Target, an acyl carrier protein from Bacteroidota: MVDKDLFLAGFRDLFDETDPQEIQFETQYKDLEEWSSLTVLSLIVHFEDNYKVKLSPVNIQESSTVDDLYKLIV

Starting nanobody binder, numbered sequentially along its chain: EVQLVESGGGLVQAGGSLGLSCSASGLTSNYDTRGWYRQAPGKQREFVARISFNGRTKYADTVKGRFTISRDNAKNTVYLQMNSLKPEDTAVYYCSSLDTSNDDYWGQGTLVTVSS

In silico complex, binder last:
Amino acid sequence: MVDKDLFLAGFRDLFDETDPQEIQFETQYKDLEEWSSLTVLSLIVHFEDNYKVKLSPVNIQESSTVDDLYKLIV
Amino acid sequence: EVQLVESGGGLVQAGGSLGLSCSASGLTSNYDTRGWYRQAPGKQREFVARISFNGRTKYADTVKGRFTISRDNAKNTVYLQMNSLKPEDTAVYYCSSLDTSNDDYWGQGTLVTVSS
């Protein structure tokens, strides 16, 4: 099982310009100013490389918070 | 108890270099972001640099290209190498740690004075 704190720290690293304090488990990550098609691709690669989970567009559309994304790894 | 201790501050001539360090104790096993901030007399504290647990860095525009942040996780220590120093860099420098619970920890600061 993936450490929840490690997941959050790794998720924060997907964003180059976003202050890490803006990114919490309760954050609605699609509302972040830096959220874009590039960050979508980075997220998908990150999930496959680090967790062996293939995120689908439906998974992303149906999740809202960072915590929702974490729950997809279980 | 979490403690952050800065060291390496002092007086340096403009154009010179100075290295700061910040050792941490009492941190639990977590994936923190470490940073440096500074406060000049009569001014607000401003961001200088940060480094993630994976080593990704960000710098304020005013220091980019002159300052380098690094970390040694085995020693729980972060460093700020300051090159090409200017009188405008004179400030008290504070190190910080932001954990995944969003708790901020701060050191007491170390004074850097850059003379012309």

All structures and binding changes here are computed predictions, and none has been confirmed by measurement.

## Round 1: R56K

Is the R56K variant a weaker or stronger partner for the target?

Result: Stronger, by prediction. The starting design has no reliable placement on the target. With lysine at this CDR2 position, the binder settles into a pose in which K56 hydrogen-bonds to the backbone of target D13, lies against target D16 and forms a salt bridge with it. Both side chains are positive, so lysine's advantage may lie in its shape or reach. This variant becomes the incumbent, the best design so far.

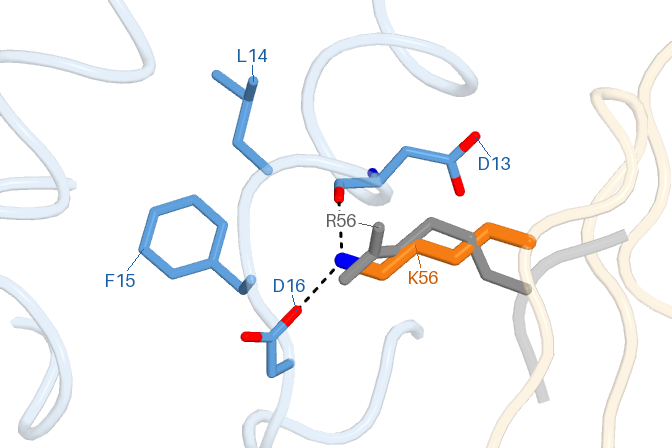
R56K is shown with the old side chain in gray, the new one in orange, and target D13, L14, F15 and D16 in blue. The close-ups each come from a single predicted structure, whose polar contacts are dashed; the text counts only contacts that most of the models share.

## Round 2: L98S

Is L98S likely to strengthen binding?

Result: No, it is predicted to weaken it. In the incumbent, L98 in CDR3 rests against target P20 and Q21. With serine, no dependable pose emerges. A small polar side chain probably cannot replace leucine's cover over the proline ring. L98 stays.

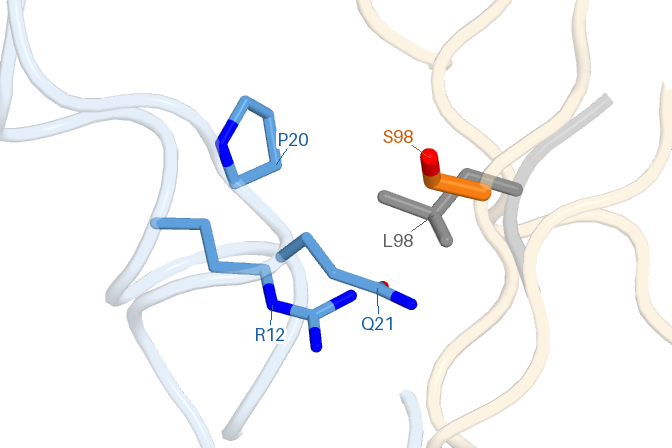
L98S is shown with target R12, P20 and Q21.

## Round 3: L98H

Would L98H tighten or loosen the grip on the target?

Result: Neither, as modelled. Histidine lies against target P20 and Q21 as leucine does, suggesting that enough bulk matters more here than strict hydrophobicity. Elsewhere, binder T33 gains packing against target P20, binder R50 a salt bridge with target D19, and binder N54 a hydrogen bond to target D13. Binder N102 loses its hydrogen bonds to target R12 and the Q21 backbone, and binder D104 loses its bond to Q21. These changes may cancel out. The incumbent keeps leucine.

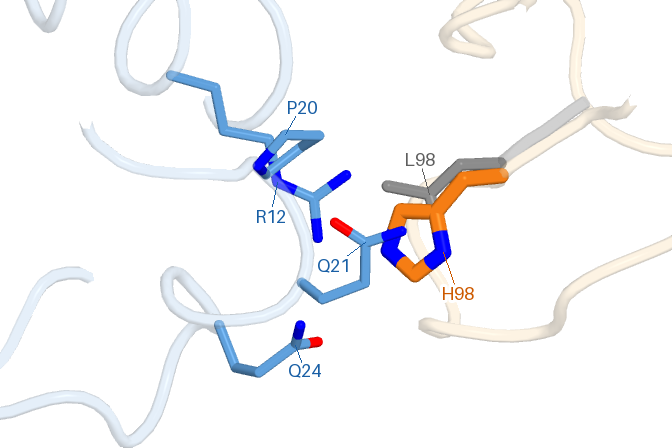
L98H is shown with target R12, P20, Q21 and Q24.

## Round 4: R50K+N54R+D104G

If the R50K+N54R+D104G variant were made, would it lose grip on the target?

Result: Yes, its grip is expected to loosen greatly. In the incumbent's CDR2, R50 leans on target P20 and N54 grazes target D13, while D104 in CDR3 hydrogen-bonds to target Q21. The variant cannot be placed with confidence. Shortening R50 or removing the D104 side chain could cost useful contacts, but no single mutation can be blamed. The set is dropped.

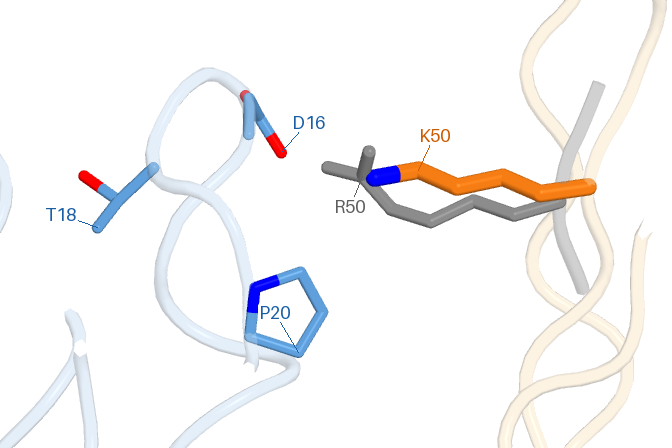
R50K is shown with target D16, T18 and P20.

## Round 5: S52V

At a best estimate, does S52V strengthen, weaken or preserve binding?

Result: It weakens binding sharply, by this computed estimate. S52 in CDR2 hydrogen-bonds to target D13, and the valine variant has no convincing pose. Valine lacks the hydroxyl and would put a branched, oily group beside an acidic residue, which plausibly explains the loss. S52 stays.

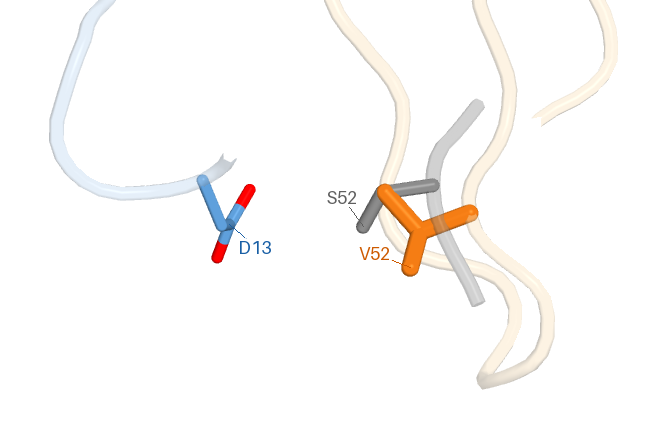
S52V is shown with target D13.

## Round 6: Y31R

Is the Y31R variant a weaker or stronger partner for the target?

Result: Much weaker, by prediction. Y31 in CDR1 lies against D5 and L6 on a target helix. Arginine might seem a good match for the acidic D5, yet the variant finds no reliable pose. The site appears to value tyrosine's broad ring above a complementary charge. Y31 stays.

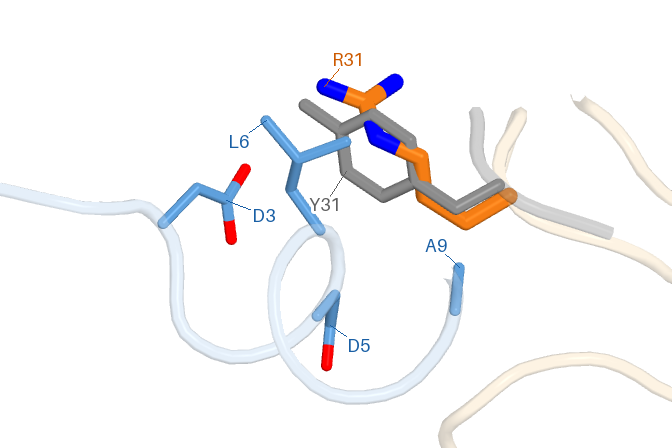
Y31R is shown with target D3, D5, L6 and A9.

## Round 7: S52Q

Is S52Q likely to strengthen binding?

Result: No, it is predicted to weaken it greatly. Glutamine can donate hydrogen bonds, but replacing the serine that bonds to target D13 leaves the binder's placement uncertain. Polarity alone seems insufficient, and the longer side chain probably overshoots a partner that serine reaches comfortably. The incumbent stands.

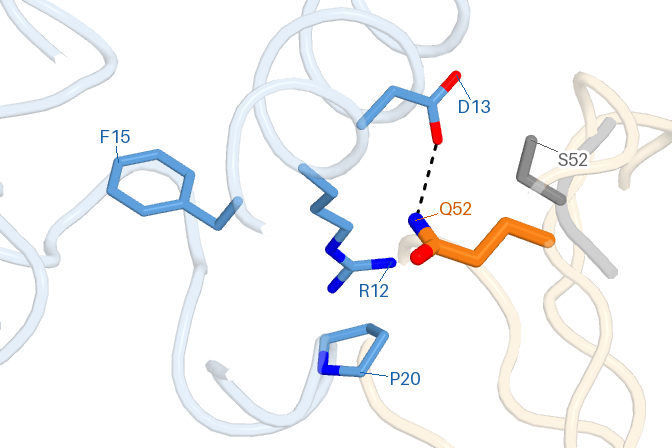
S52Q is shown with target R12, D13, F15 and P20.

## Round 8: Y31Q

Would Y31Q tighten or loosen the grip on the target?

Result: Loosen it considerably, as modelled. Without the tyrosine that covers target D5 and L6, there is again no trustworthy pose. Neutral glutamine fares poorly, as charged arginine does, which points toward the missing aromatic ring as the shared cause. Tyrosine is kept.

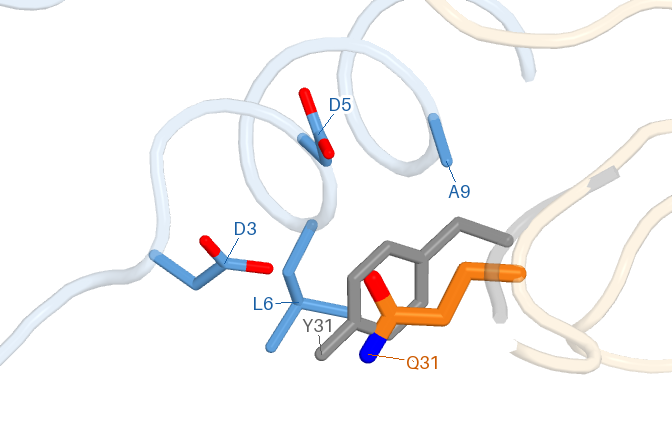
Y31Q is shown with target D3, D5, L6 and A9.

## Round 9: T33V+K56R+D104Y

If the T33V+K56R+D104Y variant were made, would it lose grip on the target?

Result: Yes, its grip is expected to loosen. In CDR1, V33 sits against target P20, which threonine only brushes. Binder R56 keeps the salt bridge with target D16 and the bond to the D13 backbone, and adds a bond to the target's F15 backbone, but lacks lysine's packing against D16. Binder Y104 rests on target Q21 in place of aspartate's hydrogen bond.

The lost packing or the lost bond may outweigh the gains, though the mutations cannot be separated. Arginine at 56 is evidently compatible with a modelled pose in this setting. The incumbent stands.

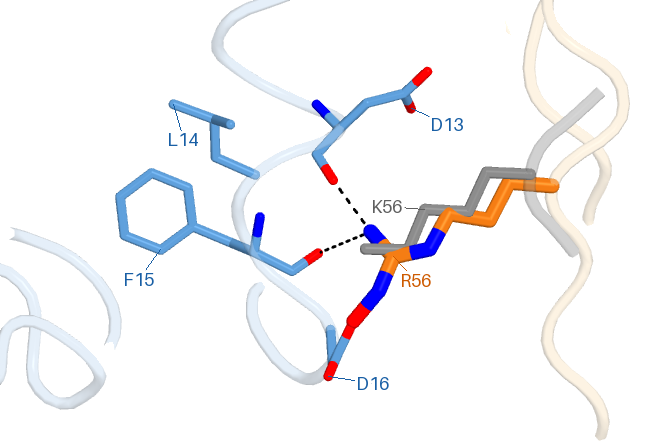
K56R is shown with target D13, L14, F15 and D16.

## Round 10: Y31L+L98F+T100D

At a best estimate, does Y31L+L98F+T100D strengthen, weaken or preserve binding?

Result: It weakens binding severely, by this computed estimate. In the incumbent, Y31 covers target D5 and L6, and L98 covers target P20 and Q21. T100 in CDR3 hydrogen-bonds to target D5 and nestles against D5 and A9. The variant has no settled pose. Aspartate at 100 could repel D5, but losing the tyrosine ring or enlarging residue 98 could also be responsible. None of these mutations is kept.

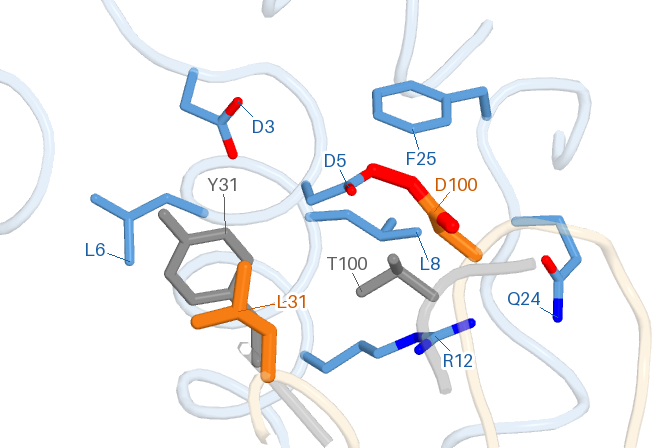
T100D and Y31L are shown with target D3, D5, L6, L8, R12, Q24 and F25.

## Round 11: R50Y

Is the R50Y variant a weaker or stronger partner for the target?

Result: Far weaker, by prediction. Binder R50 lies against target P20, and with tyrosine the binder cannot be reliably placed. Aromatic rings often pack well with proline, but this position may need arginine's flexible shape, or its positive charge near the target's acidic loop. R50 stays.

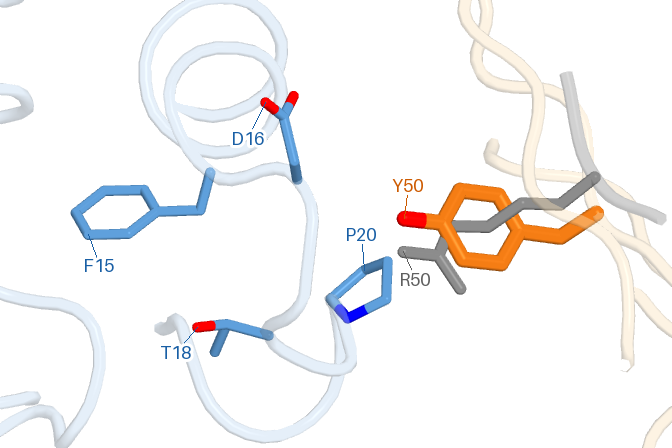
R50Y is shown with target F15, D16, T18 and P20.

## Round 12: S29N

Is S29N likely to strengthen binding?

Result: Yes, it is predicted to. S29 in CDR1 makes no consistent contact, whereas the longer asparagine just reaches target D5. Nearby, binder T33 now packs against target P20. So faint a touch at D5 hardly explains the gain, and a small shift in how the loop sits may contribute. S29N joins R56K in the incumbent.

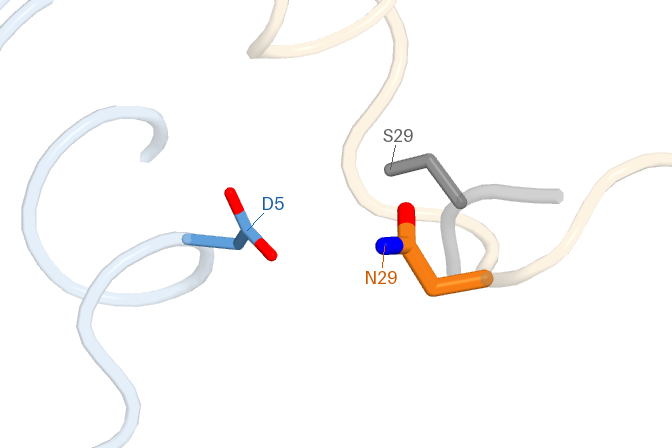
S29N is shown with target D5.

## Round 13: D104Q

Would D104Q tighten or loosen the grip on the target?

Result: Tighten it, as modelled. In the current incumbent, D104 only skims target Q21, while glutamine forms a hydrogen bond to it. The longer side chain, whose amide can both donate and accept, probably makes that bond more easily. Shedding a negative charge may also help against this acidic target. D104Q is carried forward.

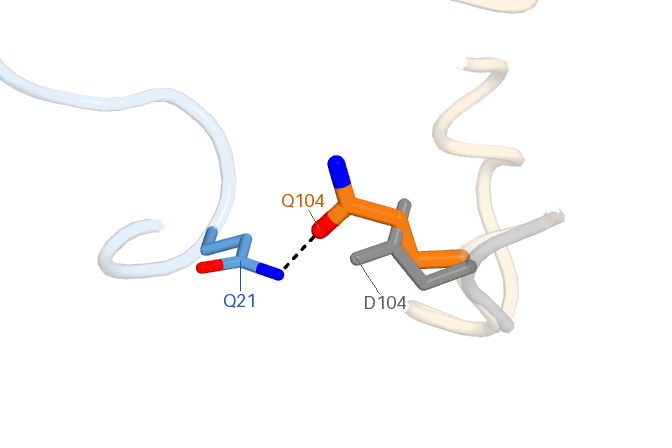
D104Q is shown with target Q21.

## Round 14: N30G+T33V+N54R

If the N30G+T33V+N54R variant were made, would it lose grip on the target?

Result: No, its grip is expected to tighten. Binder residue 30 in CDR1 has no lasting contact before or after, and V33 sits against target P20 as threonine does. Where binder N54 only grazes target D13, arginine lightly touches target L6, G10, D13, H46 and N50. Binder Y31 also gains packing against target A9.

Valine may suit the nonpolar proline, arginine the target's negative charge, and glycine the bend of the loop, but this round cannot divide the credit. All three mutations enter the incumbent.

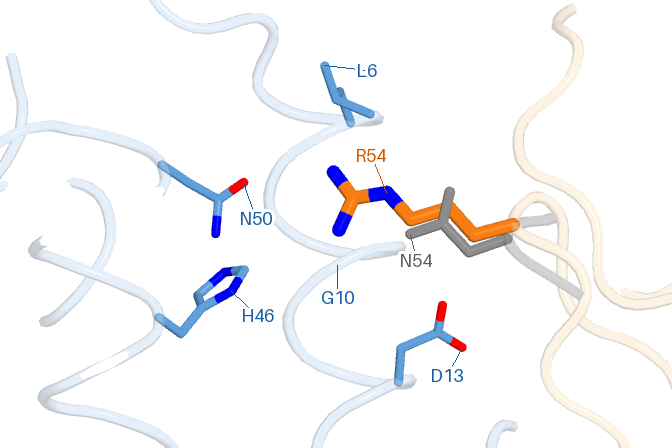
N54R is shown with target L6, G10, D13, H46 and N50.

## Round 15: R54L

At a best estimate, does R54L strengthen, weaken or preserve binding?

Result: It weakens binding, by this computed estimate. Of arginine's light contacts, leucine retains only the one with target D13, and neighbouring binder F53 no longer rests on target G10. This single mutation shows that arginine is preferred to leucine here, perhaps for its reach and charge, even though its contacts look slight. R54 stays.

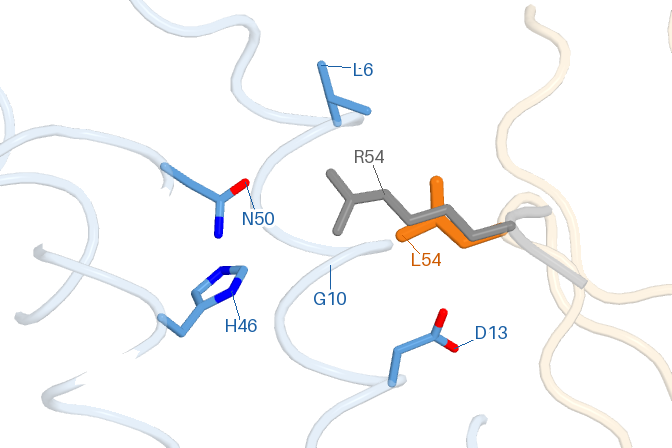
R54L is shown with target L6, G10, D13, H46 and N50.

## Round 16: S52H

Is the S52H variant a weaker or stronger partner for the target?

Result: Weaker, by prediction. Histidine presses against target D13 and P20 but gives up serine's hydrogen bond to D13. Binder T100 gains packing with target L8, while binder F53 loses its packing with target G10 and binder K56 its bond to the target's F15 backbone. The ring can be accommodated, apparently at the cost of unsettling CDR2. Taken with valine and glutamine, this suggests that the position needs a small hydrogen-bond donor. S52 stays.

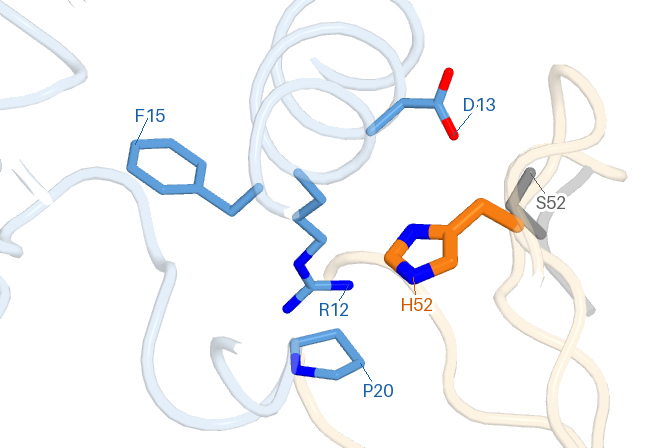
S52H is shown with target R12, D13, F15 and P20.

## Round 17: N102Q

Is N102Q likely to strengthen binding?

Result: No, it is predicted to weaken it greatly. N102 in CDR3 hydrogen-bonds to target R12 and the Q21 backbone, and fits against target Q21 and Q24. Glutamine offers the same amide one carbon farther out, yet yields no dependable pose. These bonds probably require the spacing that asparagine provides. The incumbent stands.

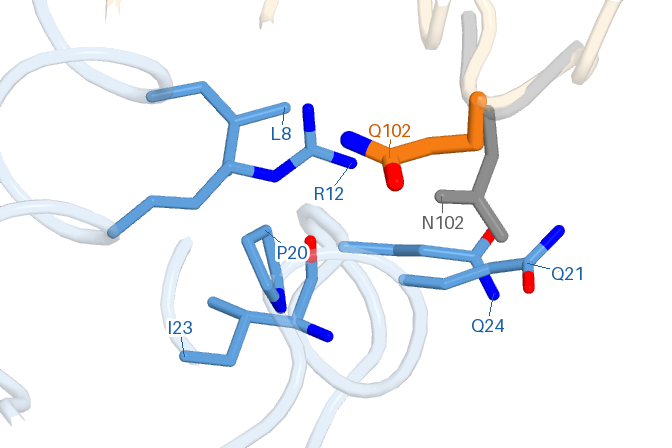
N102Q is shown with the variant laid onto the incumbent's pose, beside target L8, R12, P20, Q21, I23 and Q24.

## The best design

The overall best is the incumbent from round 14, carrying S29N+N30G+T33V+N54R+R56K+D104Q. It is predicted to bind far better than the starting design, with moderate confidence in the modelled interface.

Final sequence: EVQLVESGGGLVQAGGSLGLSCSASGLTNGYDVRGWYRQAPGKQREFVARISFRGKTKYADTVKGRFTISRDNAKNTVYLQMNSLKPEDTAVYYCSSLDTSNDQYWGQGTLVTVSS

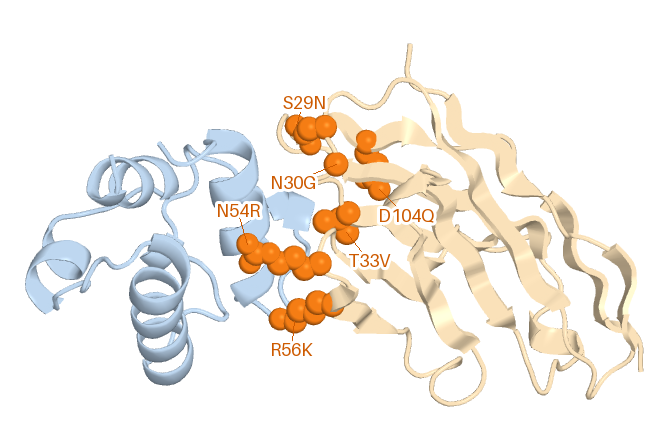
The whole final complex is shown with the target in pale blue, the binder in pale orange, and side chains that differ from the start as orange spheres.

## What this target wants from a binder

Along the target helix from D5 to L14, the predictions favor aromatic cover combined with short polar side chains. Binder Y31 covers target D5, L6 and A9 and hydrogen-bonds to nearby D3, while binder F53 covers target L6, A9 and G10. Binder S52 and T100 hydrogen-bond to target D13 and D5 respectively.

Toward the target's acidic residues, they favor positive side chains. Binder K56 pairs with target D16 and bonds to the D13 and F15 backbones, binder K58 pairs with target E17, and arginine does better than leucine at binder position 54. The roles of F53 and K58 rest on the modelled structure alone.

Around target P20 and Q21, they favor packing from binder V33, R50 and L98, with histidine tolerated at 98. Amides of suitable length complete the site: asparagine at binder 102 for target R12 and the Q21 backbone, and glutamine at binder 104 for Q21. The backbone of binder D99 also bonds to target R12.

In the binder, the predictions argue against replacing the Y31 ring with a flexible polar chain, enlarging S52, putting tyrosine at 50, shrinking L98 to serine or lengthening N102.